# Minibinder substitutions against the 3-isopropylmalate dehydratase small subunit

Target, 3-isopropylmalate dehydratase small subunit: MTGRDRDWVFTGRARVFADDDINTDQIMPRRGFELPPEEQSALVLDSIRPGWAATVRSGDILVAGRRFGCGSSRPAPLVLARTGIAAVVAESLGDIFLRNAVAYAVPVLEAPGVLGAVSEGDELDVDIARGAVTNLTTGSAVSATPLPPMLLDTIAAGGVHALLRRDGYLAPIG

Starting binder: PTEEEILEKFVDILKAMDEGNEEEAKEIIKKVEEDLKELAKKEDPKIVKRLYVIYYLIAGLMQ

Co-folded model of the target and the binder:
Amino acid sequence: MTGRDRDWVFTGRARVFADDDINTDQIMPRRGFELPPEEQSALVLDSIRPGWAATVRSGDILVAGRRFGCGSSRPAPLVLARTGIAAVVAESLGDIFLRNAVAYAVPVLEAPGVLGAVSEGDELDVDIARGAVTNLTTGSAVSATPLPPMLLDTIAAGGVHALLRRDGYLAPIG
Amino acid sequence: PTEEEILEKFVDILKAMDEGNEEEAKEIIKKVEEDLKELAKKEDPKIVKRLYVIYYLIAGLMQ
């Protein structure tokens, strides 16, 4: 019980993108990759919802449709997190997006039915270890498959680089 | 191959990627793929599974 909830539970305001197939180019346009991180943040999801990134509060929870993050642009989870998004909960996630999110320690959860249970601005409690999304505003809950323990451990360590450093295999940055 | 040798190769891949040496990273991950197949024949499945998870994550970054 002790310690388990601190790393895998996220409480925050829902930010909803209900369309299916929002791809990594829509999340972060390729033109942004050569920009400083602050300028990259402003481009996040701007093609779908202009100015949206500026409205994100630290701790907000992104709630999305099916195949969110499809495509191959690996920094998309990282740039989402840089806007202040604490976790991504989707009907389903693109495979590469999910893998990259875990590698960069960005919390993610696949929760079929979540769009039916969540409206923009609702207060959510998301537990990626137990696979639960609770809508604190409405009292509704959605069950999801929790992330496997080894992926949770990677997120808790701070990503795949940090995981290898924690276990003593990655030398200090040389 | 040993678990330790494979973990060291994962470190080498991440270092190569950080240095922009994409070709080196791709060559090392191919060696890891072969090492994992060989290790799976003789090693504790829990250890092998852990190594495959790390491989899965690193391979995703290389996409």
């Amino acid at each position: 019980m002790t310690g388990r909830d601190r790393d895998w539970v996220f409480t925050g305001r829902a930010r909803v993108f209900a369309d299916d197939d929002i791809n990594t180019d829509q999340i972060m346009p390729r033109r942004g990759f050569e920009l400083p991180p602050e300028e990259q943040s402003a481009l996040v999801l701007d093609s779908i919802r202009p100015g949206w990134a500026a409205t994100v509060r630290s701790g907000d929870i992104l709630v999305a449709g099916r195949r969110f993050g499809c495509g191959s642009s690996r920094p998309a989870p990282l740039v989402l997190a840089r806007t202040g998004i604490a976790a991504v909960v989707a009907e389903s996630l693109g495979d590469i997006f999910l893998r990259n999110a875990v590698a960069y320690a960005v919390p993610v959860l696949e929760a079929p039915g979540v769009l039916g249970a969540v409206s923009e601005g609702d207060e959510l409690d998301v537990d990626i270890a137990r696979g639960a999304v609770t809508n604190l505003t409405t009292g509704s809950a959605v069950s999801a498959t929790p992330l496997p323990p080894m992926l949770l451990d990677t997120i808790a360590a701070g990503g795949v680089h940090a995981l290898l450093r924690r276990d003593g295999y990655l030398a200090p940055i040389g | 191959p040993t678990e330790e040798e494979i973990l060291e190769k994962f470190v080498d891949i991440l270092k190569a990627m950080d240095e922009g040496n994409e070709e080196e990273a791709k060559e090392i991950i191919k060696k890891v793929e072969e090492d994992l197949k060989e290790l799976a024949k003789k090693e504790d499945p829990k250890i092998v599974k852990r190594l495959y998870v790390i491989y899965y994550l690193i391979a995703g970054l290389m996409q």

All structures and outcomes below were predicted by models, and none was tested experimentally.

## Helix 1 and the middle of helix 3

In the first design, leucine 7 to arginine and leucine 57 to phenylalanine were predicted to make a much looser binder than the incumbent, then the starting sequence. On binder helix 1, Arg7 kept leucine's contact with target Tyr169. On helix 3, Leu57 had rested against target Arg99, Val102, Leu151 and Thr154, and the ring added Ala103 and Val160. Binder Leu61, however, lost a backbone hydrogen bond to target Asn100, so the extra bulk may have shifted the helix.

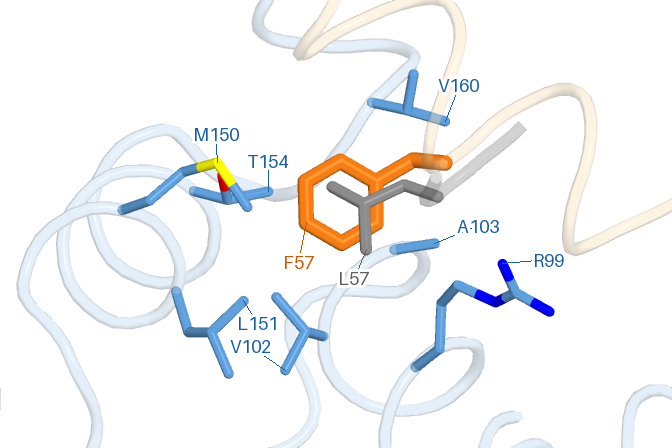
Leucine 57 to phenylalanine near target Arg99, Val102 and Val160, with the old side chain gray, the new one orange and target residues blue. Only one of the repeated predictions is pictured each time, with dashes for its possible hydrogen bonds; the text follows the consensus of the predictions, so the two can differ.

For leucine 7 to tyrosine, isoleucine 54 to glutamine and alanine 59 to methionine, predicted binding worsened sharply. Tyr7 traded target Tyr169 for Leu164, and Met59 found no lasting partner. Ile54 had grazed target Val160 and Leu164, whereas Gln54 hydrogen-bonded to Thr154. A polar amide may have suited those greasy surroundings poorly despite the new bond.

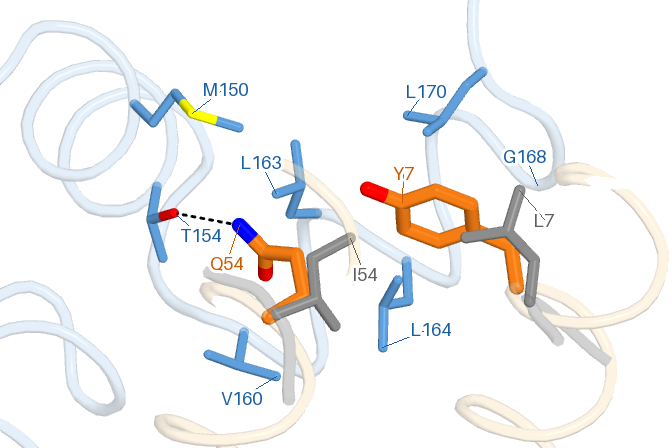
Leucine 7 to tyrosine and isoleucine 54 to glutamine, with target Thr154, Val160 and Leu164.

The design with leucine 14 to tyrosine, leucine 57 to glutamate and alanine 59 to methionine fell far short of the incumbent in modelled binding. No reliable bound arrangement emerged. Leu14 had lain against target His161 and Leu164, and Leu57 in a largely nonpolar patch, where burying a carboxylate would plausibly be costly.

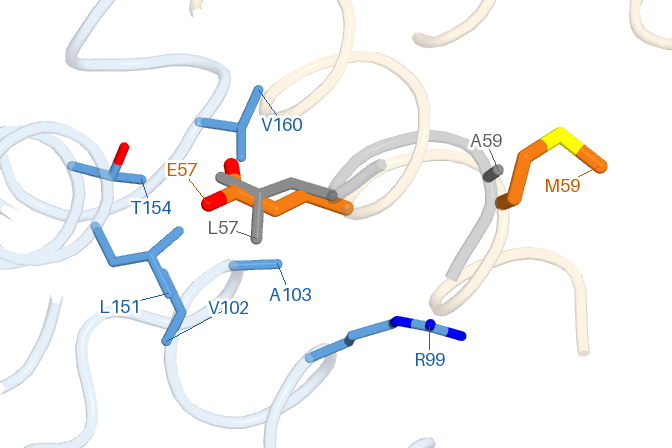
Leucine 57 to glutamate and alanine 59 to methionine, with target Arg99, Val102 and Leu151.

With valine 11 to methionine, leucine 14 to histidine and arginine 50 to tryptophan, predicted engagement faded greatly. The binder could not be placed with confidence. The substitutions altered Val11's contact with target Leu170 and Leu14's nonpolar packing, and removed Arg50's salt bridge to target Asp167, but their effects could not be separated.

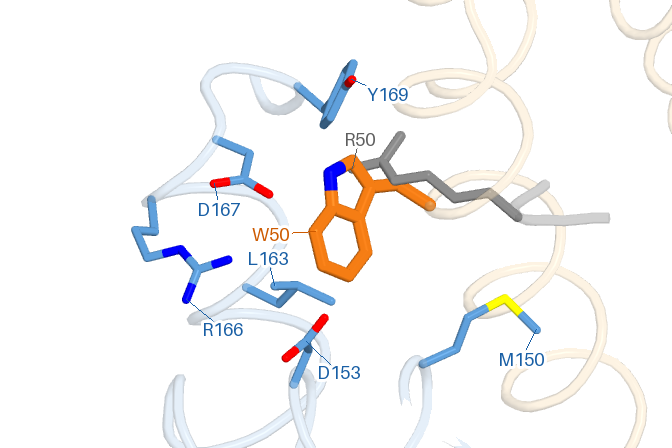
Arginine 50 to tryptophan, with target Met150, Asp167 and Tyr169.

## Around the end of helix 3

Change: leucine 7 to methionine, valine 53 to phenylalanine and glycine 60 to serine. Predicted hold on the target: much looser. Met7 added target Leu164 to Tyr169, and Phe53 added Leu151 to Met150. Where glycine had only skimmed the surface, Ser60 met target Arg99 and hydrogen-bonded to Asn100 and the Ile96 backbone. Binder Tyr56 lost Arg99 and Leu57 lost Leu151, suggesting that the additions displaced existing packing.

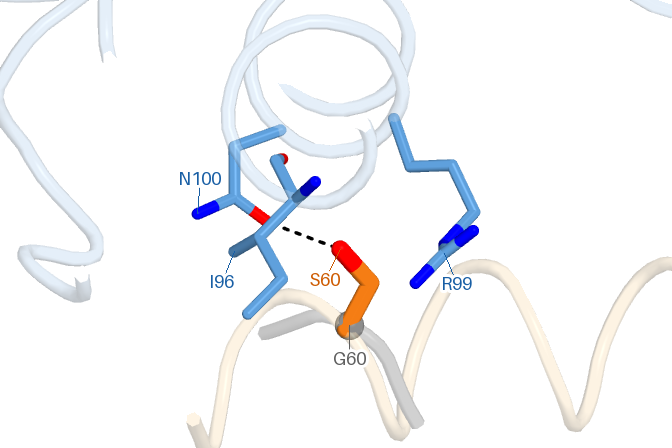
Glycine 60 to serine, with target Ile96, Arg99 and Asn100.

Glutamate 4 to glutamine, aspartate 18 to alanine and glycine 60 to serine were predicted to make a far looser binder. Position 4 still only brushed target Tyr169, while Ala18 gave up aspartate's hydrogen bond to His161. Ser60 again bonded to target Asn100, but binder Leu61 lost its own bond to that residue, so serine may merely have swapped one interaction for another.

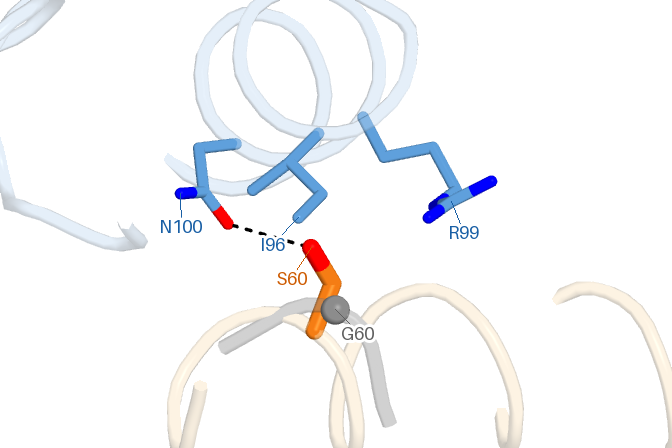
Glycine 60 to serine beside target Ile96, Arg99 and Asn100.

For leucine 57 to valine and leucine 61 to alanine, predicted binding dropped steeply, and the model settled on no clear complex. Leu61 had covered target Ala103 and Tyr104. Shortening both leucines probably left too little nonpolar surface against the target helix bearing those residues and Val102.

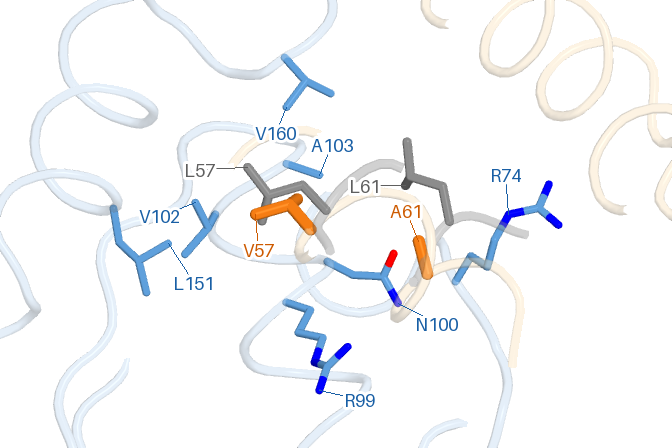
Leucine 57 to valine and leucine 61 to alanine, with target Val102, Ala103 and Leu151.

## Along helix 3 and across to helix 1

The design with lysine 49 to methionine and leucine 57 to methionine badly underperformed the incumbent in predicted binding. Met49 touched target Met150, as lysine had. Met57 kept target Val102 and Thr154 and gained Ala103, but lost Arg99 and Leu151, and binder Leu61's bond to Asn100 disappeared. A flexible, unbranched chain may have filled the site less well than leucine.

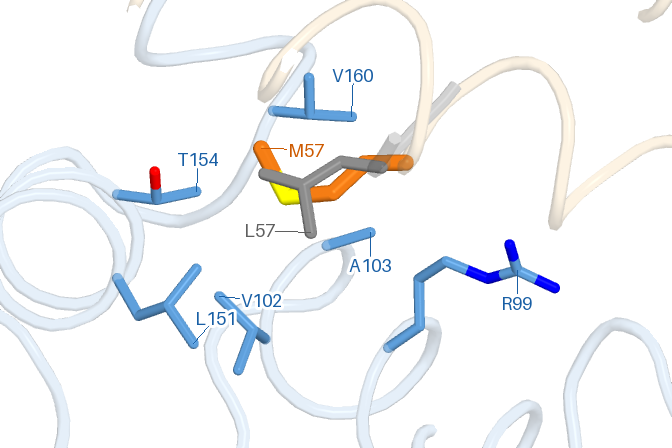
Leucine 57 to methionine, with target Arg99, Val102, Ala103 and Leu151.

With aspartate 18 to threonine and leucine 57 to methionine, modelled engagement fell away sharply. The binder's placement was too uncertain to read contacts. Aspartate's bond to target His161 may have mattered, although Met57 had already appeared in a much weaker prediction without a change at position 18.

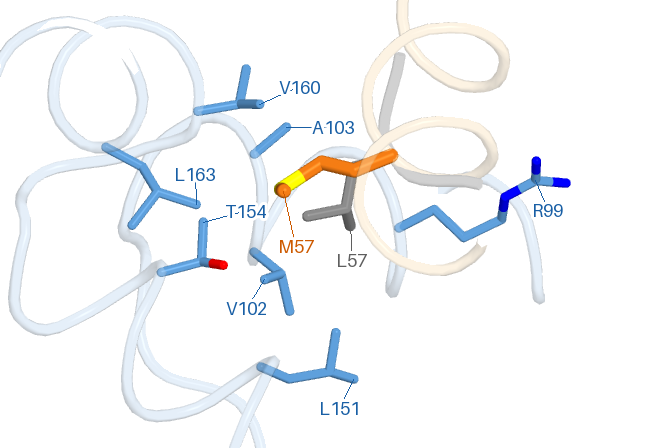
Leucine 57 to methionine, laid onto the earlier design's pose, with target Val102, Leu151 and Thr154.

Change: arginine 50 to histidine and isoleucine 58 to methionine. Predicted hold: looser, though by less than in the preceding designs. His50 stayed on target Met150 but replaced the Asp167 salt bridge with a hydrogen bond, plausibly a weaker link. Met58 reached target Leu164, where isoleucine had grazed Val160, and binder Glu22 paired with target Arg74. These gains apparently did not compensate.

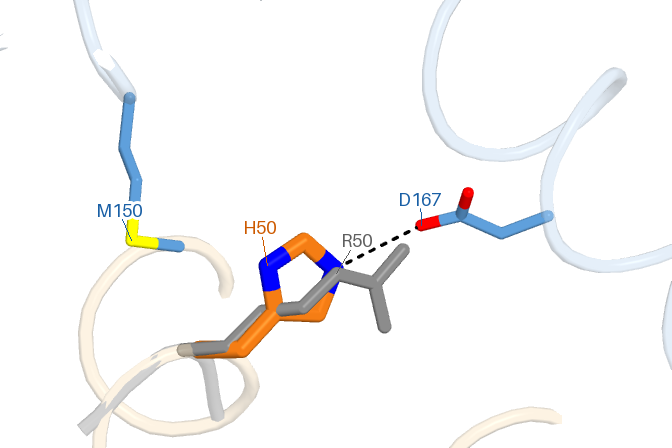
Arginine 50 to histidine, with target Met150 and Asp167.

Valine 11 to leucine, tyrosine 56 to glutamine and glycine 60 to asparagine were predicted to loosen binding greatly. Leu11 moved from target Leu170 to Leu164 and Arg165, and Asn60 hydrogen-bonded to target Asn100. Gln56 lost the ring's packing on target Arg99, and binder Gln63 left Ile96. Again, a hydrogen-bonding side chain at position 60 came with lost contacts nearby.

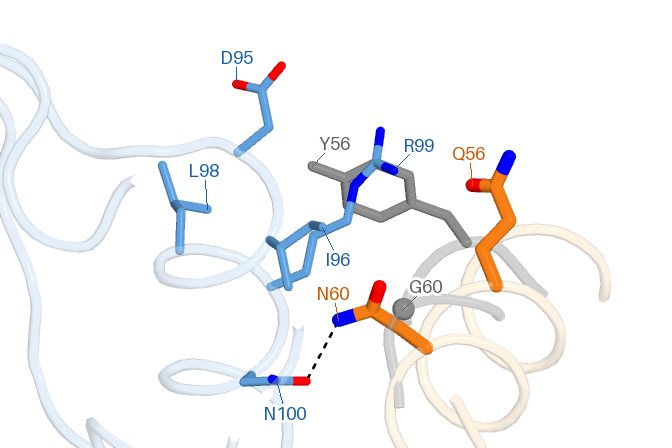
Glycine 60 to asparagine and tyrosine 56 to glutamine, with target Ile96, Arg99 and Asn100.

For aspartate 18 to tryptophan and tyrosine 56 to lysine, predicted binding was much worse, with no dependable docking. Tryptophan lacked the carboxylate that had served target His161. Lysine put a positive charge where a ring had met target Arg99, which could have been repulsive.

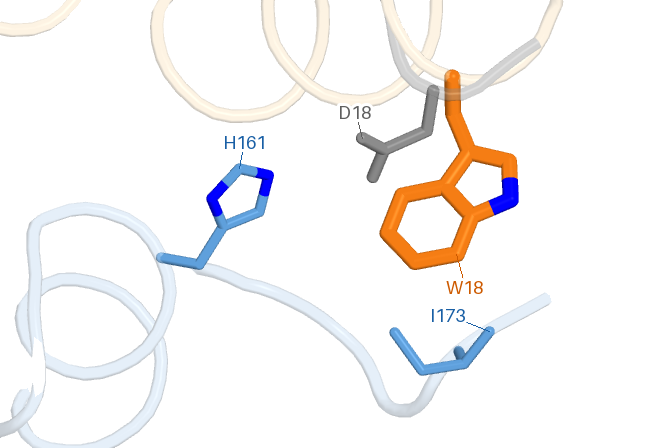
Aspartate 18 to tryptophan, laid onto the earlier design's pose, with target His161 and Ile173.

## The faces toward target Leu164, Met150 and Arg99

The design with valine 11 to leucine, valine 53 to phenylalanine and tyrosine 56 to tryptophan outperformed the incumbent in predicted binding. Leu11 added target Leu164 to Leu170, Phe53 covered Met150 and Leu151, and Trp56 kept a ring on Arg99. Binder Leu57 shifted from target Arg99 and Leu151 toward Val160.

Broader nonpolar coverage was a plausible cause, though no substitution was tested alone. Leu11 and Phe53 had each appeared in a losing design that also replaced Gly60, so their companions seemed to matter. All three substitutions were carried forward in the new incumbent.

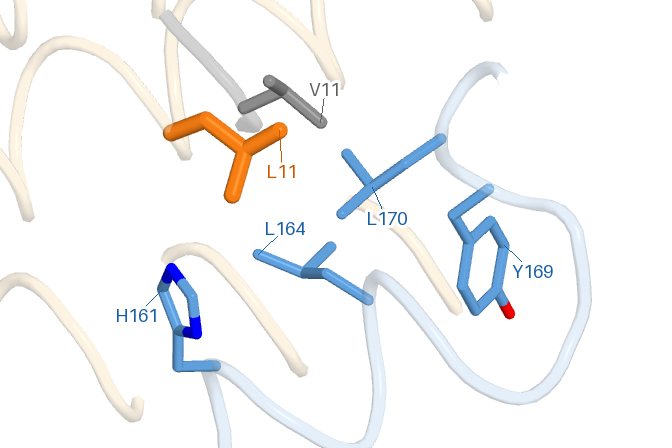
Valine 11 to leucine, with target His161, Leu164 and Leu170.

With leucine 14 to glutamine and leucine 61 to alanine, predicted engagement weakened greatly, and no trustworthy complex formed in the model. Leu14 had packed against target His161, and Leu61 against Asn100, Ala103 and Tyr104. Making one polar and the other short probably undermined both helices' contacts.

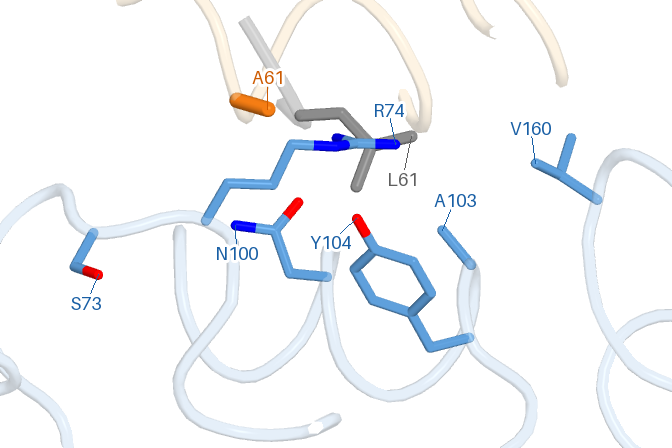
Leucine 61 to alanine, with target Asn100, Ala103 and Tyr104.

Change: leucine 7 to tyrosine and tryptophan 56 to aspartate. Predicted hold: far looser. Tyr7 kept target Tyr169, added Leu164 and Gly168, and hydrogen-bonded to the Leu164 backbone. Asp56 hardly reached target Arg99 despite its opposite charge, and binder Leu61 lost its packing on Asn100. The arginine seemed better served by a broad ring than by a short acid.

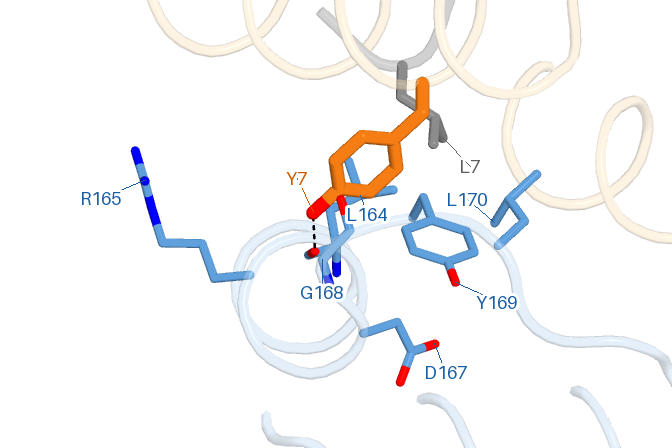
Leucine 7 to tyrosine, with target Leu164, Gly168 and Tyr169.

Lysine 49 to phenylalanine, phenylalanine 53 to leucine and leucine 57 to arginine were predicted to make a much looser binder, whose position remained unresolved. Lys49 had scarcely met the target. Leu53 removed the ring over target Met150 and Leu151, while Arg57 brought charge to a position facing Val102 and Val160, probably an unfavorable setting.

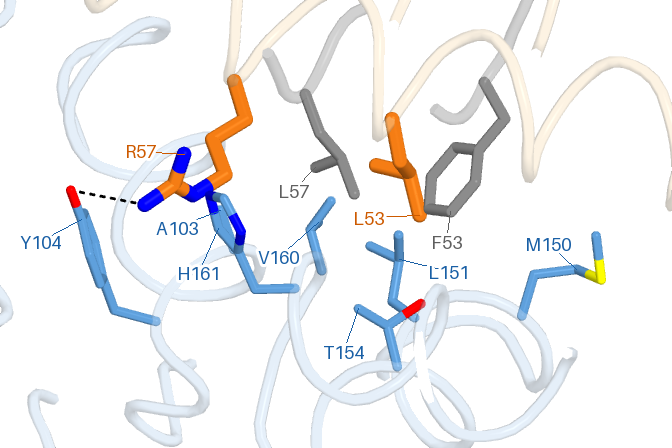
Leucine 57 to arginine and phenylalanine 53 to leucine, with target Met150, Leu151 and Val160.

For leucine 11 to methionine, tryptophan 56 to tyrosine and leucine 61 to isoleucine, predicted binding worsened greatly. Met11 exchanged target Leu170 for Arg165, and Tyr56 stayed on Arg99. Ile61 retained only target Tyr104, losing Ala103 and Asn100 packing and the backbone bonds to Ser73 and Asn100. Binder Gln63 also left target Ile96. Branching next to the backbone may have unseated the helix end.

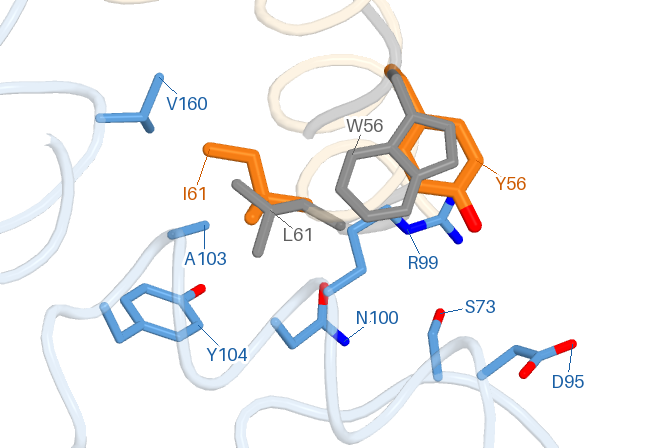
Leucine 61 to isoleucine and tryptophan 56 to tyrosine, with target Ser73, Arg99, Asn100 and Tyr104.

## The Tyr169 edge and neighboring helix 1 positions

The design with leucine 7 to isoleucine and arginine 50 to phenylalanine surpassed the incumbent in modelled binding. Ile7 moved from target Tyr169 to Leu164 and Leu170. Phe50 gave up arginine's salt bridge to Asp167 and hydrogen bond to Tyr169, packing instead against Leu163 and Tyr169. Binder Ile54 also settled on target Val160.

The salt bridge was thus dispensable here, perhaps because phenylalanine supplied snug nonpolar packing that His50 had not. Both substitutions entered the incumbent, with the credit undivided.

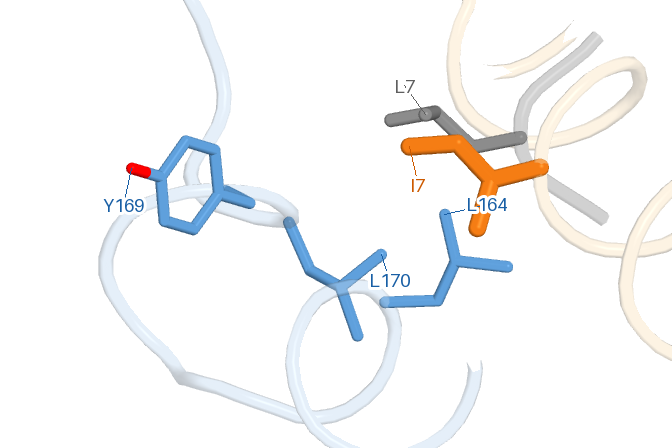
Leucine 7 to isoleucine, with target Leu164, Tyr169 and Leu170.

With glutamate 3 to alanine, glutamate 8 to arginine and methionine 17 to isoleucine, predicted engagement intensified. None of these positions held a steady target contact before or after. On helix 3, binder Gly60 gained backbone hydrogen bonds to target Ser73 and Asn100, while Leu61 gained one to Ser73 and lost one to Asn100. Direct contacts did not explain the improvement, which may have reflected altered charge or internal packing. All three were kept.

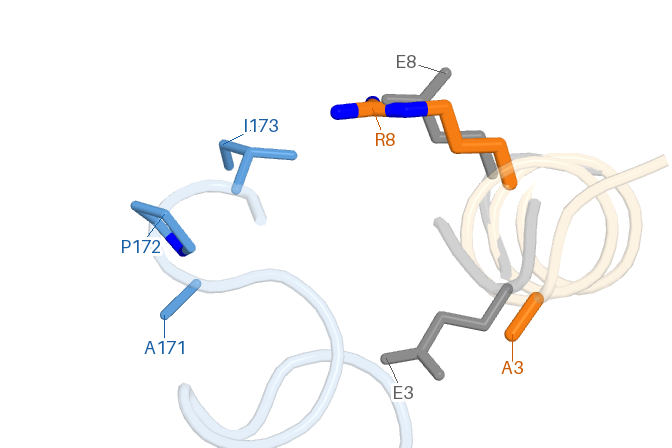
Glutamate 3 to alanine and glutamate 8 to arginine, with target Ala171, Pro172 and Ile173.

## What the target wants from a binder

That last design was the overall best, with a confidently modelled interface and far better predicted binding than the start.

Final binder: PTAEEIIRKFLDILKAIDEGNEEEAKEIIKKVEEDLKELAKKEDPKIVKFLYFIYWLIAGLMQ

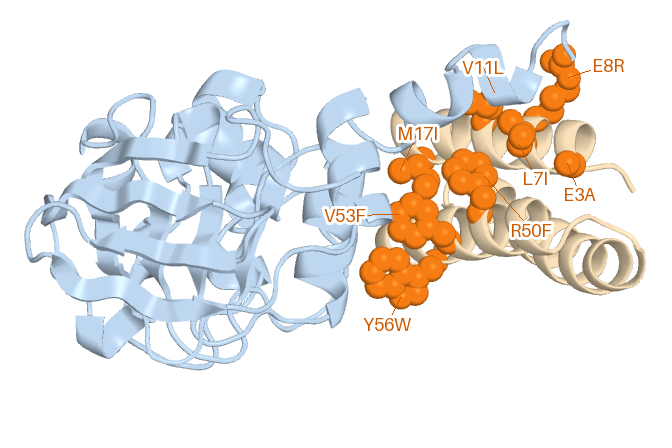
The final complex, with the target pale blue, the binder pale orange and side chains that differ from the start as orange spheres.

The predictions favored a mostly hydrophobic face on two helices, although every preference was inferred from combined substitutions. On binder helix 1, aliphatic Ile7, Leu11 and Leu14, together with Phe10, covered target Val160, His161, Leu164, Tyr169 and Leu170. On helix 3, rings suited three sites: Phe50 against target Leu163 and Tyr169, Phe53 against Met150 and Leu151, and Trp56 against Arg99. Ile54 added nonpolar packing on target Val160 and Leu164.

The predictions also favored keeping binder Leu57 against target Arg99, Val102 and Val160, and Leu61 against Asn100, Ala103 and Tyr104. Every design replacing either was far worse, even with another hydrophobic residue. Glycine was preferred at position 60, where the backbone bonded to target Ser73 and Asn100, with binder Gln63 resting on target Ile96 just beyond.

The models disfavored designs with charge at binder position 57, more polar residues at 14 or 54, nonaromatic residues at 56, or a side chain at 60. Replacing Asp18 also always accompanied a loss, though it was not among the final contacts. Overall, the predictions favored well-fitted nonpolar packing and backbone hydrogen bonds over added side-chain hydrogen bonds.